# Reading an antibody interface with a DUF2442 protein

The starting design is an antibody Fv that sits with its heavy CDR3 loop against a strand and neighbouring helix of the target, a DUF2442 domain-containing protein from Bacteroidota.

Target: MEIEVKKVWFADDHIFIQTVSGEERSHPLKWFPKLLNASIDERESYELSPFGIHWEKLDEDLSFEGFFS

Starting design: VH: EVQLVQSGAEVKKPGSSVKVSCKASGGTFKKDKFSWVRQAPGQGLEWMGGIIPIFGKANYAQKFQGRVTITADESTSTAYMELSSLRSEDTAVYYCARSNIFRIGKSGSFVSWGQGTLVTVSS VL: NFMLTQPHSVSESPGKTVTISCTRSSGSIGSPGVYWYQQRPGSAPTTVIYRGINRPSGVPDRFSGSIDSSSNSASLTISGLKTEDEADYYCQSSDSGHRYSVFGGGTKLTVL

Numbering is sequential along each chain, and binder residues are marked heavy or light. Heavy Ile101, Phe102, Arg103 and Ile104 run along target Glu60 to Gly66. Heavy Lys31, Ile54 and Phe55 gather around target Trp31, while the light chain reaches target Phe51 and Glu65.

All structures and binding effects here are computed rather than measured. Each variant is built on and compared with the template, meaning the best design so far.

## Around target Phe51 and Trp31

Q: Light Arg51 rests against target Phe51. Does Arg51Asn leave predicted binding better or worse than the template's?

A: Worse. The variant cannot be placed reliably on the target. Asparagine may be too short to cover the aromatic ring as arginine does.

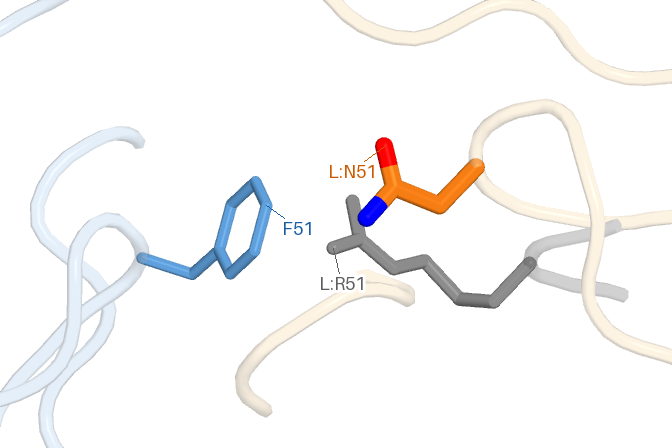
Light Arg51Asn beside target Phe51, with the old side chain gray, the new one orange and the target blue. Here and below, any dashes link polar atoms that lie close in one sampled model; only those that persist from model to model count as bonds in the text.

Q: Heavy Lys31 touches target Trp31 and hydrogen-bonds to its backbone; heavy Ser107 hydrogen-bonds to target Ser63 and touches Glu65. Would Lys31Tyr with Ser107Asp make a stronger or weaker candidate?

A: Much weaker, by prediction, with no dependable binding geometry. Aspartate may be repelled by target Glu65, but either mutation could be responsible.

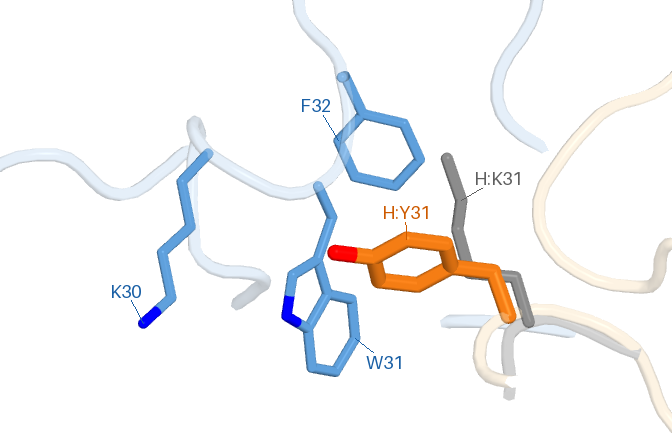
Heavy Lys31Tyr with target Lys30, Trp31 and Phe32.

Q: Heavy Ile104 nestles against target Phe51 to Ile53 and Asp61 to Ser63, its backbone hydrogen-bonding to Asp61. Where does Ile104Val land relative to the template?

A: About on par in the predictions, so isoleucine stays. Valine keeps the backbone bond and touches target Phe51, His54, Asp61 and Ser63, although heavy Lys57 and Ser107 lose their contacts. A smaller branched hydrocarbon apparently suffices.

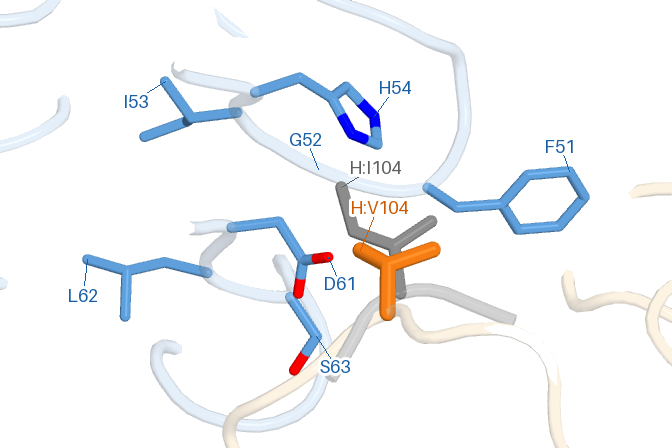
Heavy Ile104Val among target Phe51 to His54 and Asp61 to Ser63.

Q: Heavy Ile54 leans on target Trp31. I'm curious: is the target predicted to be held more firmly after Ile54Tyr?

A: No, far less firmly, and the binder's placement becomes uncertain. The space beside the tryptophan probably cannot accept a bulky ring.

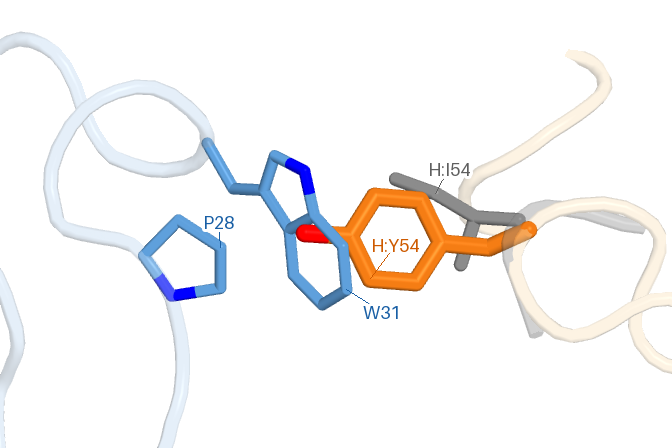
Heavy Ile54Tyr, laid onto the earlier design's pose, near target Pro28 and Trp31.

## The light loops and heavy CDR3

Q: Light Gly30 makes no lasting contact with the target. Does Gly30Ile sacrifice binding strength?

A: No, predicted strength is about preserved, and the template keeps glycine. Isoleucine also makes no lasting contact, which likely explains the indifference.

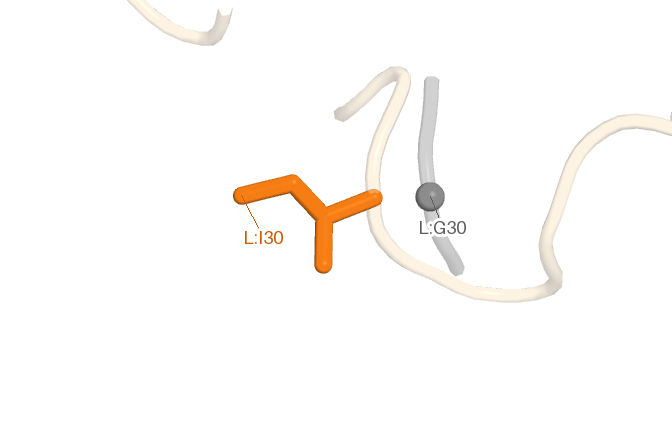
Light Gly30Ile, with no target residue close enough to draw.

Q: Heavy Ile104 lies between the target stretches around Gly52 and Leu62. Tell me whether Ile104His makes predicted binding better or worse.

A: Worse. No trustworthy arrangement of the complex emerges. Since valine is tolerated, the site seems to prefer an aliphatic side chain to a flat, polar ring.

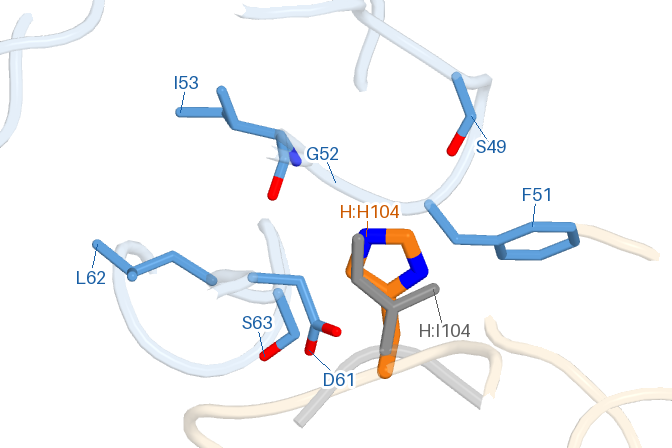
Heavy Ile104His with target Ser49, Phe51 to Ile53 and Asp61 to Ser63.

Q: Light Pro32 has no consistent target contact, and light His98 lies against target Glu65. Would Pro32Leu with His98Phe be a stronger or weaker candidate?

A: Stronger, the prediction suggests, and both mutations enter the template. Leucine grazes target Met1, and phenylalanine stays against Glu65. Heavy Arg103 gains a salt bridge to target Asp59, while heavy Ile104 leaves target Leu62 and heavy Ser107 loses its contacts. The interface may settle differently, but neither mutation can be credited alone.

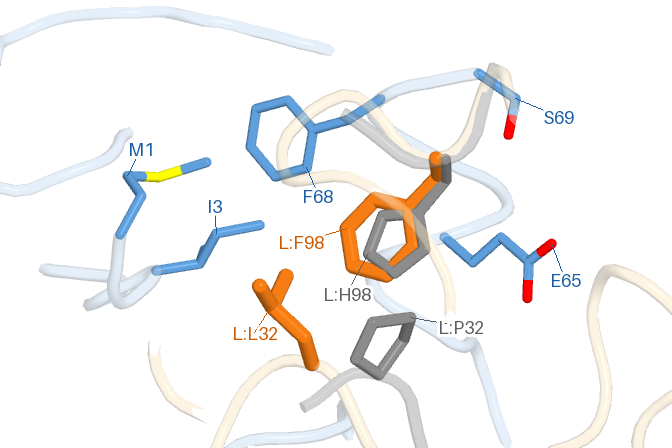
Light His98Phe and Pro32Leu with target Met1, Ile3, Glu65, Phe68 and Ser69.

Q: Heavy Phe102 fits against target His27, Phe32 and Gly66 and shares a backbone hydrogen bond with Ser63. Where does Phe102Lys land relative to the new template?

A: Far below it in the predictions, with no reliable fit. A flexible, charged chain is probably a poor substitute for a ring among these aromatic neighbours.

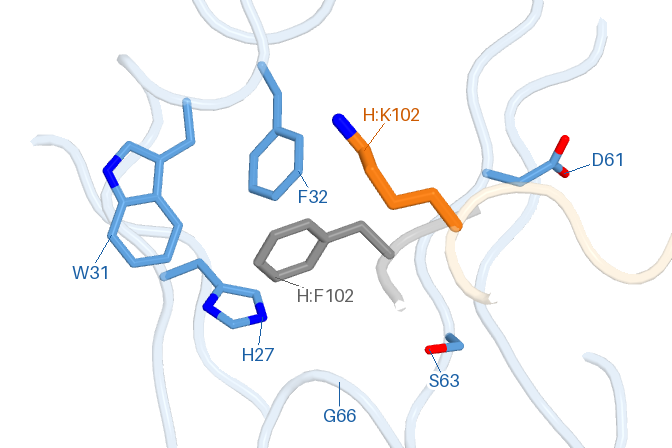
Heavy Phe102Lys with target His27, Trp31, Phe32, Asp61, Ser63 and Gly66.

Q: Heavy Ile101 touches target Gly66, and its backbone hydrogen-bonds to Ser63. I'd appreciate your insight: does Ile101Tyr give a firmer modelled grip?

A: No, a far looser one, and the new contacts cannot be assigned. Tyrosine may crowd the target helix and pull the loop's backbone away from its partner.

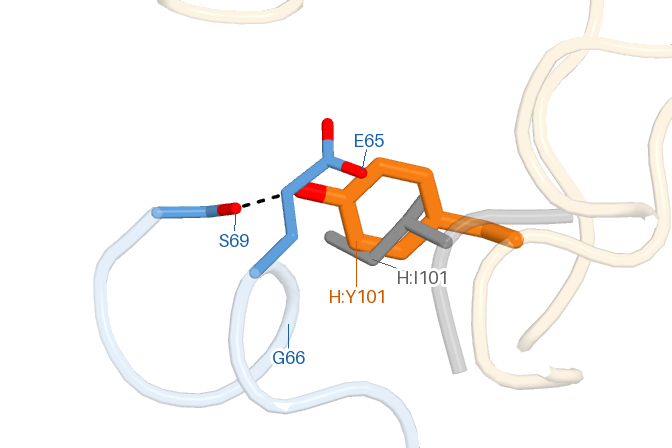
Heavy Ile101Tyr near target Glu65, Gly66 and Ser69.

## The aromatic patch and the loop beside it

Q: Heavy Ile54 contacts target Trp31. Does the conservative mutation Ile54Val sacrifice binding strength?

A: Yes, predicted strength drops. Valine still meets the tryptophan, and heavy Ile104 regains target Leu62, but heavy Arg103 loses its bridge to target Asp59. The shorter side chain may fill the space less well.

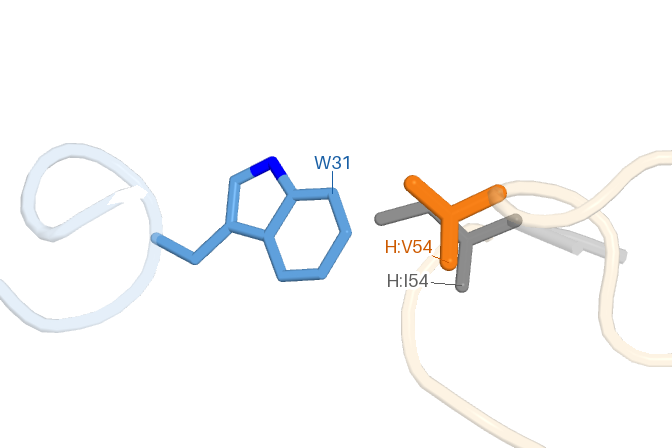
Heavy Ile54Val beside target Trp31.

Q: Heavy Phe102 sits among target His27, Phe32 and Gly66. Tell me whether Phe102Gln leaves computed binding better or worse.

A: Far worse, and the complex has no convincing geometry. Neutral glutamine suffers as lysine does, which points to loss of the hydrophobic ring more than to charge.

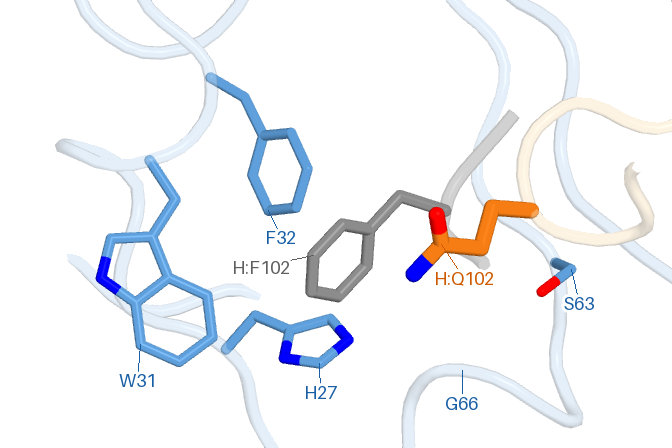
Heavy Phe102Gln with target His27, Trp31, Phe32, Ser63 and Gly66.

Q: Heavy Asn100 has no regular partner on the target. Would Asn100Ala be a stronger or weaker candidate?

A: Stronger, as modelled, and it joins the template. Alanine has no regular partner either, but other contacts shift. Heavy Lys31 reaches target Phe32, heavy Ile104 trades packing on target Ser63 for His54, and heavy Ser107 hydrogen-bonds to target Glu65. The benefit is plausibly indirect, through loop shape.

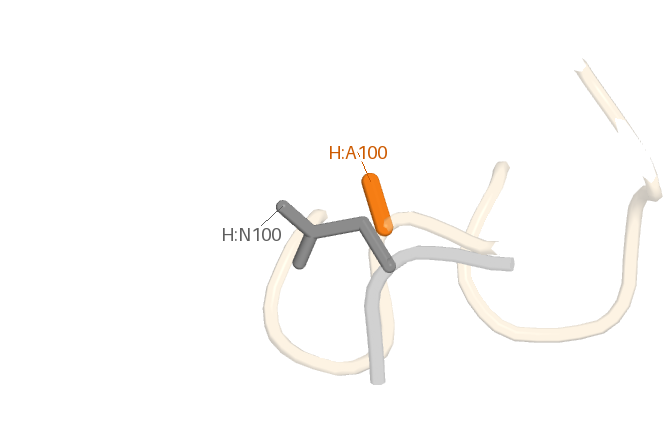
Heavy Asn100Ala, with no target residue near enough to show.

## Target Trp31 and the acidic surface

Q: Heavy Lys31 hydrogen-bonds to the backbone of target Trp31 and touches Phe32; light Phe98 rests on target Glu65. Where does heavy Lys31Gly with light Phe98Tyr land?

A: Below the template, by prediction. Glycine loses the lysine's contacts. Tyrosine keeps target Glu65, adds Ile3 and makes a backbone hydrogen bond to Ser69, while the backbone of heavy Gly108 bonds to target Glu65. Losing lysine may outweigh these gains, though the mutations are not tested separately.

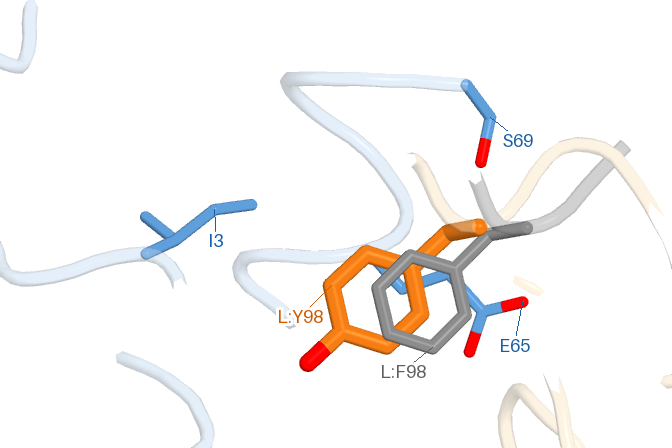
Light Phe98Tyr with target Ile3, Glu65 and Ser69.

Q: Heavy Ile101 touches target Glu65 and bonds through its backbone to Ser63; heavy Arg103 forms salt bridges with target Asp59, Glu60 and Asp61. I wonder, is binding expected to be firmer with Ile101Thr and Arg103His?

A: No, far less firm, with no clear placement. Histidine, shorter and mostly uncharged, probably cannot satisfy the acidic cluster, although threonine may contribute to the loss.

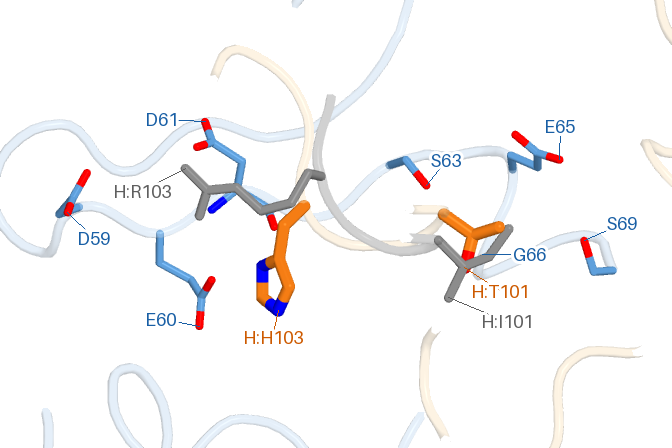
Heavy Arg103His and Ile101Thr with target Asp59 to Asp61, Ser63, Glu65 and Gly66.

Q: Heavy Ile54 still lies against target Trp31. Does Ile54Leu sacrifice binding strength?

A: Yes, computed strength falls. Leucine touches the same tryptophan, so the contacts do not explain it. Taken with valine and tyrosine, this suggests that isoleucine's exact shape matters.

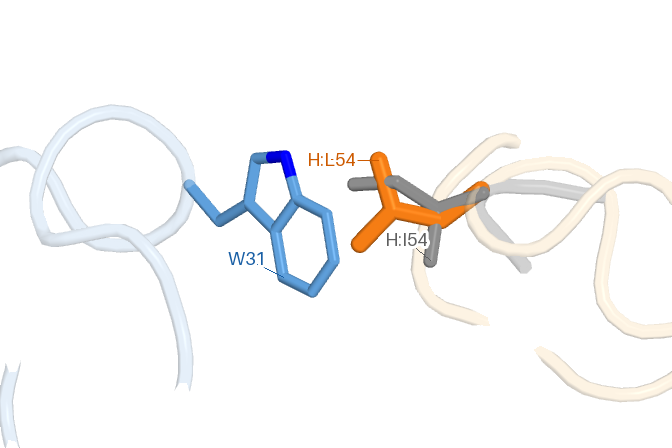
Heavy Ile54Leu next to target Trp31.

Q: Heavy Phe55 meets target His27, Trp31 and Ser69. Does Phe55Trp leave predicted binding better or worse?

A: Far worse, and how the variant sits is unresolved. Tryptophan is still aromatic, but its double ring may be too large here.

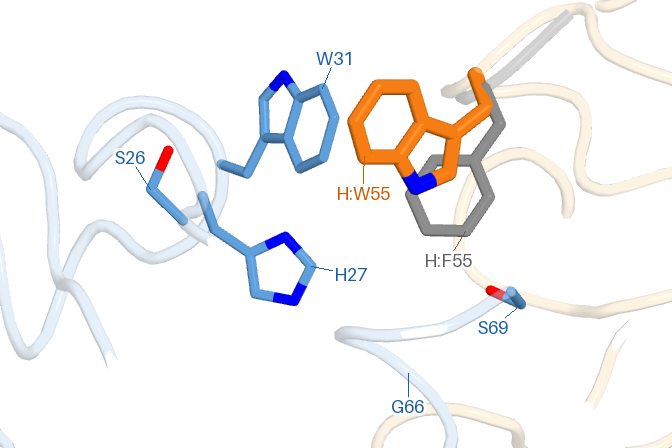
Heavy Phe55Trp with target Ser26, His27, Trp31, Gly66 and Ser69.

## Around target Glu65

Q: Heavy Ser107 hydrogen-bonds to target Glu65, and both it and light Phe98 lie against that residue. Would heavy Ser107Glu with light Phe98Met be a stronger or weaker candidate?

A: Much weaker, as predicted. Methionine keeps the contact, but the new glutamate finds no stable partner. Heavy Lys31 leaves target Phe32, and heavy Ile104 swaps target His54 for Ser63. Charge repulsion would fit the earlier aspartate variant too, but neither case isolates it.

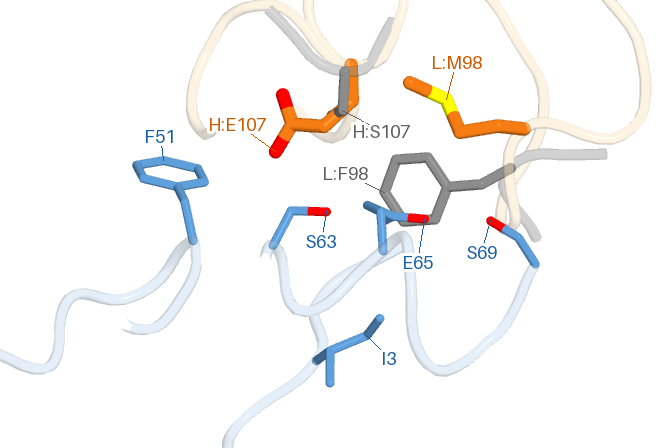
Light Phe98Met and heavy Ser107Glu with target Ile3, Phe51, Ser63, Glu65 and Ser69.

Q: Heavy Ser99 makes no sustained target contact. Where does Ser99Leu land relative to the template?

A: Far above it in the predictions, and it is carried forward. Leucine only brushes target Glu65. Light Ser31 gains a hydrogen bond to target Glu2, and light Leu32 reaches target Ile3. Heavy Ile104 exchanges target Ile53 for Ser63, while heavy Ser107 releases target Glu65. Leucine may support the loop's base and help seat the light chain.

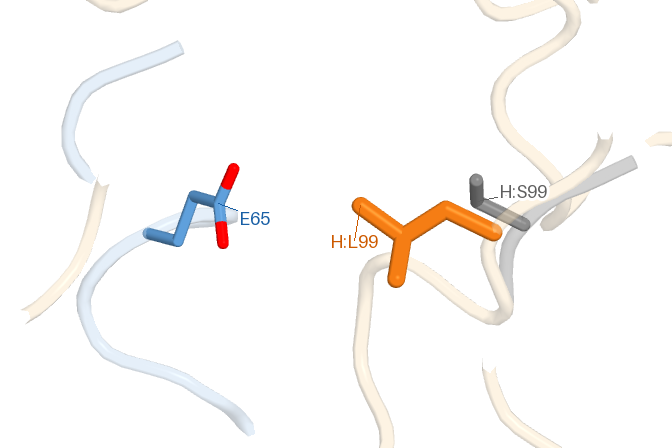
Heavy Ser99Leu near target Glu65.

## The whole interface

The best design carries light Pro32Leu and His98Phe with heavy Asn100Ala and Ser99Leu. It is predicted to bind far better than the start, through a confidently modelled interface.

Final design: VH: EVQLVQSGAEVKKPGSSVKVSCKASGGTFKKDKFSWVRQAPGQGLEWMGGIIPIFGKANYAQKFQGRVTITADESTSTAYMELSSLRSEDTAVYYCARLAIFRIGKSGSFVSWGQGTLVTVSS VL: NFMLTQPHSVSESPGKTVTISCTRSSGSIGSLGVYWYQQRPGSAPTTVIYRGINRPSGVPDRFSGSIDSSSNSASLTISGLKTEDEADYYCQSSDSGFRYSVFGGGTKLTVL

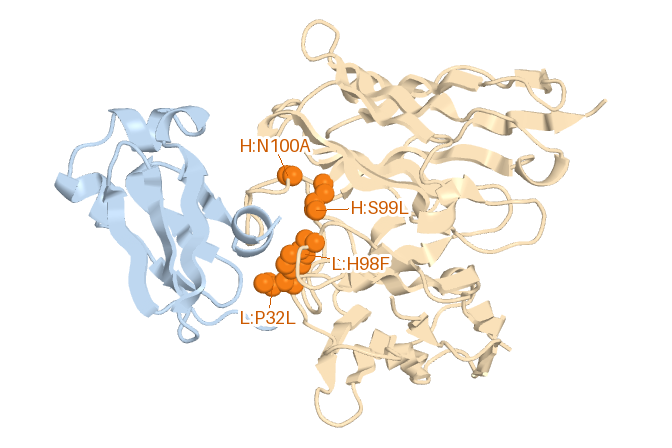
The final complex, with the target pale blue, the binder pale orange and side chains that differ from the start as orange spheres.

The predictions favor closely fitted hydrophobic side chains around target His27, Trp31 and Phe32: isoleucine at heavy 54 and phenylalanine at heavy 55 and 102. Along the target strand, they favor heavy Ile101 with its backbone bond to target Ser63, isoleucine or valine at heavy 104, and probably arginine at heavy 103 facing target Asp59 to Asp61.

On the light chain, they favor Arg51, which in the final design covers target Phe51 and pairs with Glu65, and the combination of light Leu32 and Phe98. Heavy Leu99 and Ala100 are favored despite little direct contact.

The predictions argue against larger rings at heavy 54, 55 and 101, polar replacements at heavy 102 and 104, and even close relatives of isoleucine at heavy 54. More tentatively, they discourage removing heavy Lys31 or placing an acid at heavy 107, beside target Glu65.